Designing a Minibinder for a SpoIIAA-like Protein

How does a small protein grip a surface where greasy side chains lie among positively charged ones? Covering the first kind sheds water favorably, while covering the second can be costly without a polar partner. A site on a SpoIIAA-like protein poses this problem for our 83-residue minibinder.

Target sequence: MKPITVDGGKGTVDISAEGVLLLVWNPETVLAADDVHAAISKINEVADGVEYPMLIDITHTRAVTRQAKSAFSTKCAASRIALLGSNPVNRVIANFAMARRTLPCPTRFFASRDEAMAWLLEARRPVA

Starting binder: MDEALLAFAKEYPDYFLVLIAVMQETGRGYGRHARAIRRGVKAQGFDEEDVRIFFREYLKLPKRDRREVARIVREEFRRVARR

In silico complex, binder last:
Amino acid sequence: MKPITVDGGKGTVDISAEGVLLLVWNPETVLAADDVHAAISKINEVADGVEYPMLIDITHTRAVTRQAKSAFSTKCAASRIALLGSNPVNRVIANFAMARRTLPCPTRFFASRDEAMAWLLEARRPVA
Amino acid sequence: MDEALLAFAKEYPDYFLVLIAVMQETGRGYGRHARAIRRGVKAQGFDEEDVRIFFREYLKLPKRDRREVARIVREEFRRVARR
């Protein structure tokens, strides 16, 4: 599947060969509620009723507005969410959200794409 | 500065909590602006536990990362304050 542009043009949605939904925001993006709603709408369209583990790449995102946070709490087709980025502000925000359990599904922050993918693919049960 | 703090809290409530954590760590500005900070926290639906937990998560970062956090959030605050 080739990446599909989110309405408004600030990011793309794709499904990887491993079955992970990929949301990648463009460089220097300031996210508003409309951007997050557009992303969620595209994700739900692509998922077509199926839940996927999701990687959201926020490496280049500059700031998140109050409106985007509110929209992020909207349920979407994600079984778990990995936030990929190098911005330590987003790490604190994500950790706080998890501590307060305000996120719709298990969510973790990663600085390594490989570690994020490994965590997302844990849905396969390990042999005991 | 109090008006800018309240505007920042309204527009970027999570970044506002980060700014509060930075002020708590450095001890700079927190006491002088405590009333505005409390008003901003309450107005955005946060409580004192939210502030406490946010600070705790902030302190878990390595010092280098905390310095980068402070730089980023102060920059965004300045952008709001210029309006």

All structures and binding effects here are computed and await confirmation by experiment. Each mutant is made from, and compared with, the working design, meaning the best so far. Residues belong to the binder unless marked as the target's.

1. Q: E49, in helix 4, forms a salt bridge with target R100. How does E49->D alter the interaction? A: It is predicted to leave it essentially unaltered, so the change is dropped. The shorter aspartate hardly reaches that arginine, suggesting that the bridge contributes little.

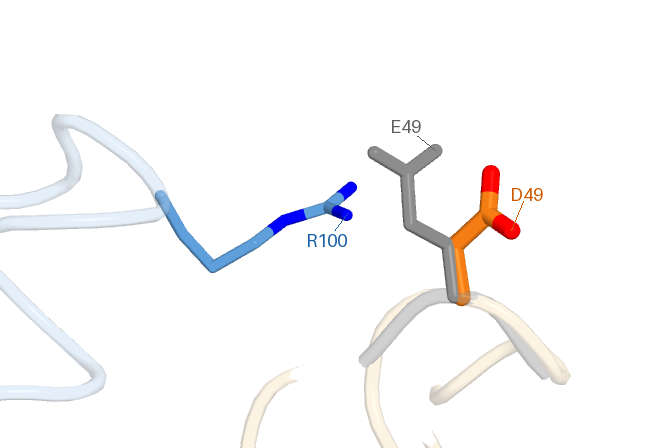
E49->D beside target R100, with the old side chain gray, the new one orange and target residues blue. In every panel, a dashed line is a polar contact in that particular model; the text counts only contacts that most of the models share.

2. Q: Y15, in helix 2, hydrogen-bonds to the backbone of target R62 and lies against target V89 and I93. True or false: Y15->L would favor binding? A: False; predicted binding is about the same, and Y15 stays. Leucine meets target A63 instead, and the E49 bridge disappears. Tyrosine's contacts appear dispensable here.

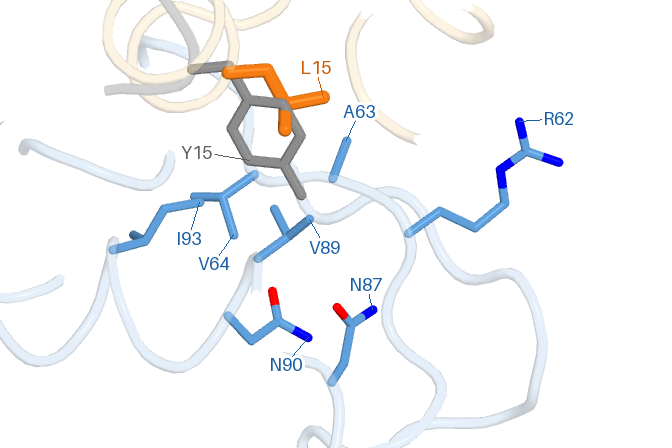
Y15->L among target R62, A63, V89 and I93.

3. Q: D14, in helix 2, pairs with target K69 and touches target I93. Is this a worse binder after D14->E? A: No, it is expected to bind about equally, and we keep D14. Glutamate retains only target I93, and the E49 bridge also goes, so neither ion pair seems essential.

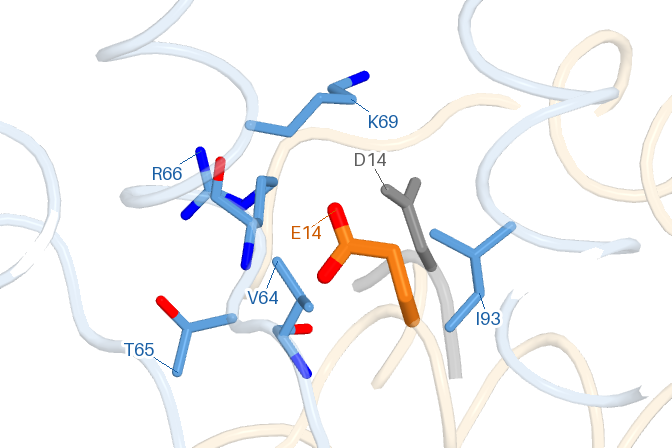
D14->E near target K69 and I93.

4. Q: Loop residue Y12 grazes target A63 and V64, D50 in helix 4 contacts target F96 and pairs with target R100, and loop residue L61 rests on target R91 and V92. Is binding impaired by Y12->I, D50->V and L61->E? A: Yes, severely in the prediction, and we discard the mutant. No reliable pose emerges. Removing an ion pair or putting charge beside a valine could be costly, but we cannot separate the causes.

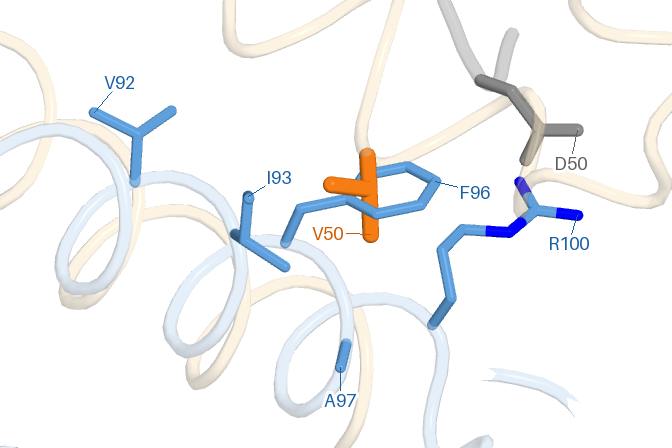
D50->V near target F96 and R100, with the mutant laid onto the earlier pose.

5. Q: L61 leans on target R91 and V92. What does L61->V do to the interaction? A: The modelled strength hardly moves, so L61 stays. Valine only brushes those partners, but E57, Y58 and I72 gain contacts with target A99, V92 and P88 respectively, perhaps compensating.

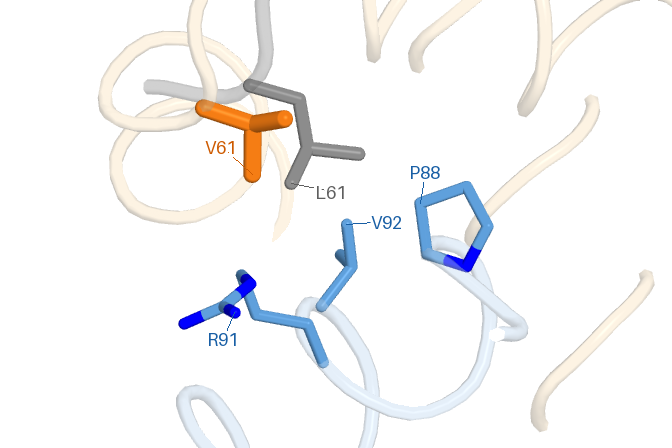
L61->V beside target P88, R91 and V92.

6. Q: D14 pairs with target K69, Y15 bonds to the backbone of target R62, and F54 in helix 4 covers target V92, I93 and F96. True or false: D14->N, Y15->K and F54->M would favor binding? A: True, by prediction, and this becomes the working design. The pose shifts: N14 hydrogen-bonds to the backbone of target V64, K15 lies on target V89, M54 keeps target F96, and V18 gains target V92. Asparagine can donate a hydrogen bond where aspartate cannot, which may help, though the gain belongs to all three changes together.

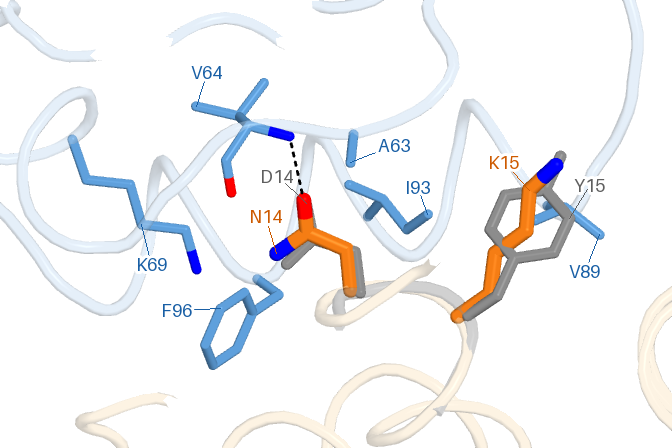
Y15->K and D14->N near target V64, K69 and V89, with the old binder laid onto the new pose.

7. Q: Loop residue F46 scarcely reaches target R66. Is this a worse binder after F46->Y? A: No, it is predicted to bind better, and we carry Y46 forward. Tyrosine settles against target R66 and F96, while N14 gains target A63. A ring with a polar tip plausibly suits this boundary between charged and aromatic surface.

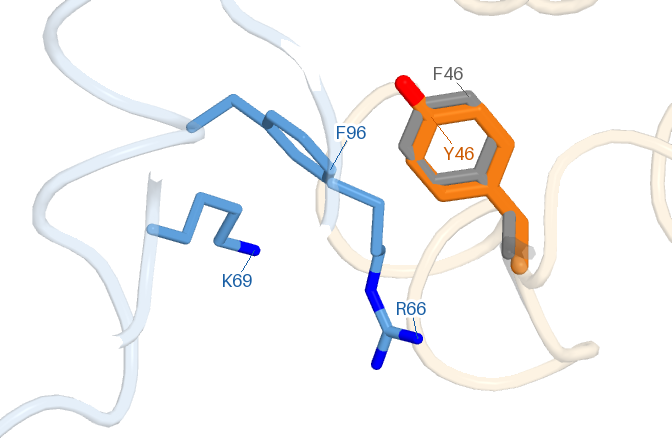
F46->Y among target R66, K69 and F96.

8. Q: K15 contacts target V89, E49 contacts target R100, and V73 in helix 5 skims target V89. Is binding impaired by K15->E, E49->R and V73->M? A: Yes, predicted binding is impaired, and none is kept. E15 moves to target I93 and M73 reaches target V89, but R49 finds no lasting partner, and E11 loses its salt bridge to target R62. That loss, or repulsion between R49 and target R100, may be responsible.

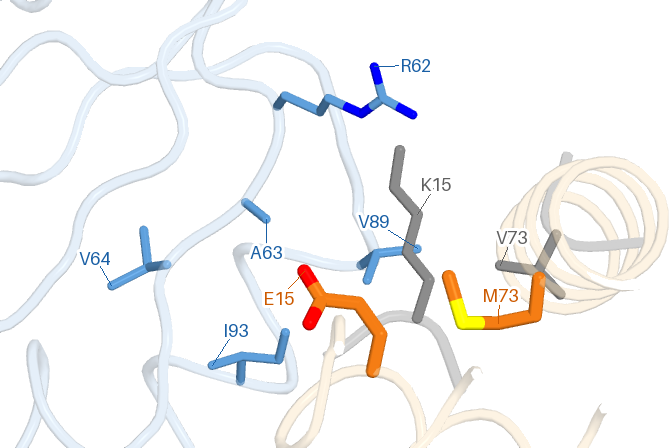
K15->E and V73->M near target R62, V89 and I93.

9. Q: K15 touches target V89, while V69 in helix 5 sits on target P88 and V89. How do K15->Y and V69->L alter the interaction? A: It is computed to diminish, so the working design stands. Tyrosine adds target R62 and I93, and leucine adds target V92, yet the E11 bridge breaks and V18 leaves target I93. The extra bulk may displace useful neighbors.

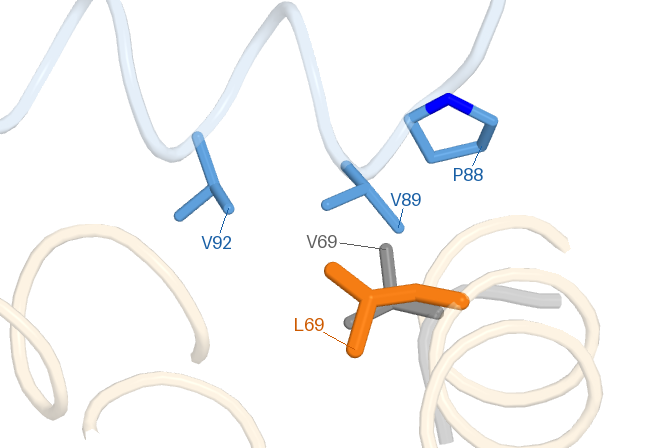
V69->L against target P88, V89 and V92.

10. Q: N14 bonds to the backbone of target V64, M54 meets target F96, and V69 covers target P88 and V89. True or false: N14->L, M54->G and V69->I would favor binding? A: False; they are predicted to disfavor it strongly and are dropped. L14 touches target V64, I93 and F96, G54 nearly loses its partner, and I69 adds target V92. Likely costs are the missing hydrogen bond and a glycine that removes packing and may loosen its helix.

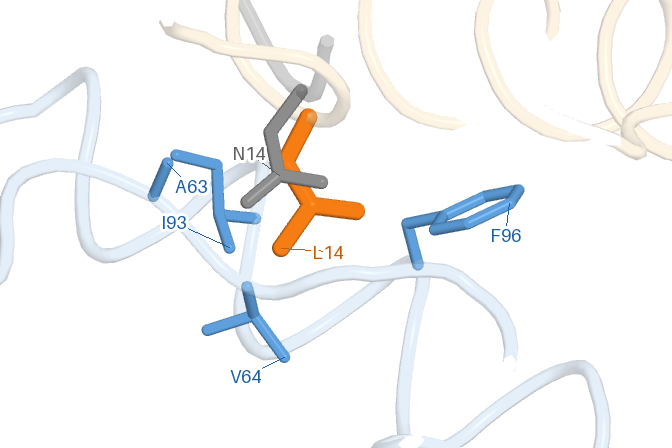
N14->L among target A63, V64, I93 and F96.

11. Q: V18, in helix 2, contacts target V92 and I93, and L61 contacts target R91. Is this a worse binder after V18->L and L61->Q? A: No, it binds better in the model and becomes the working design. L18 spans target V89 and V92, and Q61 also meets the latter. Leucine may fit this hydrophobic patch better while glutamine suits its edge, but neither is tested alone.

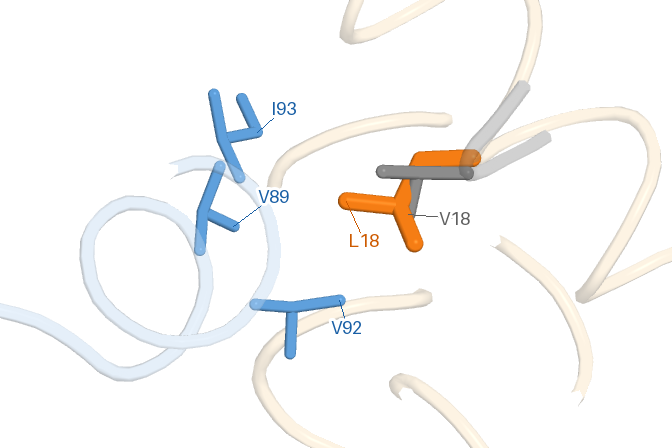
V18->L beside target V89, V92 and I93.

12. Q: N14 touches target A63 and I93 and bonds to the backbone of target V64. Is binding impaired by N14->D? A: Yes, it is predicted to weaken, so N14 stays. Aspartate keeps only target I93, and the E11 bridge is lost. Because the two side chains are so similar in size, the amide's hydrogen bonding probably makes the difference.

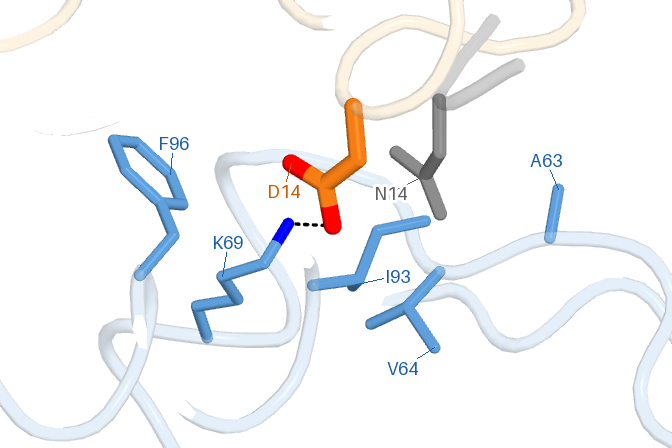
N14->D near target A63, V64 and I93.

13. Q: N14 holds the backbone of target V64, R56 in helix 4 lies near the similarly charged target R100, and V69 rests on target P88 and V89. How do N14->D, R56->E and V69->I alter the interaction? A: It is expected to diminish, and we keep none of them. D14 now pairs with target K69, E56 has no stable partner, and I69 keeps valine's contacts. Even with another bridge, from D47 to target R100, ion pairs apparently cannot replace the lost backbone bond and nearby packing.

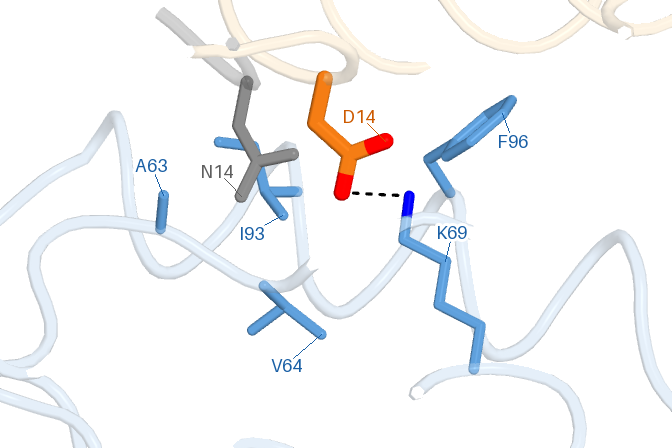
N14->D beside target V64, K69 and I93.

14. Q: V69 lies against target P88 and V89. True or false: V69->I alone would favor binding? A: False; computed binding is largely unaffected, and V69 stays. Isoleucine touches the same pair. The previous mutant's setback therefore probably comes from its other changes.

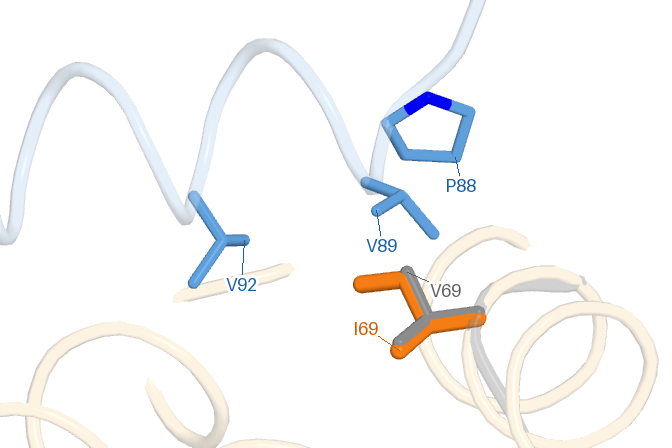
V69->I near target P88, V89 and V92.

15. Q: E57, in helix 4, contacts target N95. Is this a worse binder after E57->T? A: No, predicted binding is about the same, and we keep E57. Threonine holds that contact and adds target V92, so a negative charge seems unnecessary here.

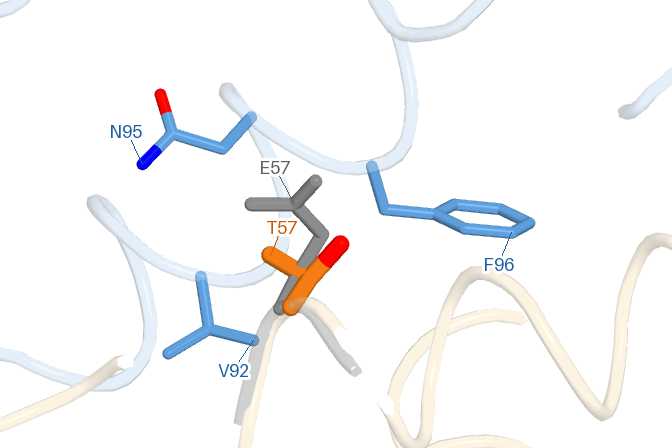
E57->T beside target V92, N95 and F96.

16. Q: Y12 rests on target R62, N14 bonds to the backbone of target V64, and loop residue G45 makes a backbone hydrogen bond with target R66. Is binding impaired by Y12->W, N14->P and G45->Q? A: Yes, the predicted loss is large, and the mutant is discarded. W12 moves to target V30 and A63, P14 retains only target I93, and both Q45 and Y46 lack steady contact with target R66. Proline cannot donate asparagine's hydrogen bond, and replacing glycine may distort the loop, though the individual costs are unknown.

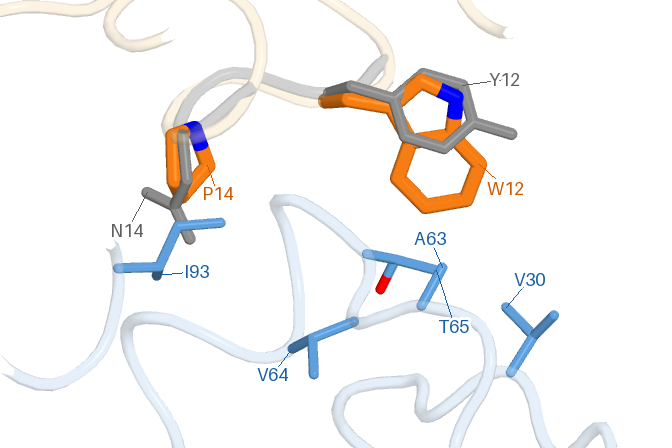
Y12->W and N14->P near target V30, A63, V64 and I93, with the old binder laid onto the new pose.

The best design is mutant 11, predicted to bind far better than the start. It carries D14->N, Y15->K, V18->L, F46->Y, F54->M and L61->Q.

Final binder: MDEALLAFAKEYPNKFLLLIAVMQETGRGYGRHARAIRRGVKAQGYDEEDVRIMFREYLKQPKRDRREVARIVREEFRRVARR

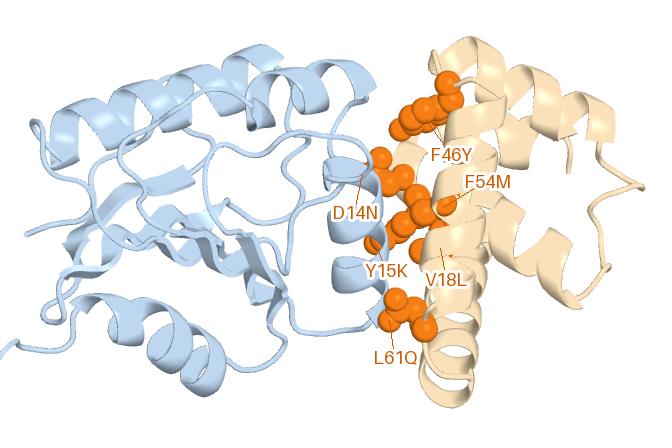
The final complex, with the target pale blue, the binder pale orange and side chains that differ from the start as orange spheres.

So what does this target want? The predictions favor hydrophobic cover for its helical patch: L18, V69 and I72 around target V89, and L17, I53 and M54 against target F96. At the border they favor asparagine at binder position 14, bonding to the backbone of target V64, and tyrosine at 46, against target R66 and F96. These two have the clearest support from single changes.

Acidic residues line the rim, with E11 at target R62 and D47 and D50 at target R66. Loss of the E11 bridge accompanies several predicted setbacks, whereas the E49 bridge appears dispensable in the starting design. The predictions argue against giving up the amide at 14 and, less certainly, against glycine at 54, arginine at 49 or replacing G45. They offer little reason to add bulk or ion pairs at the expense of contacts already in place.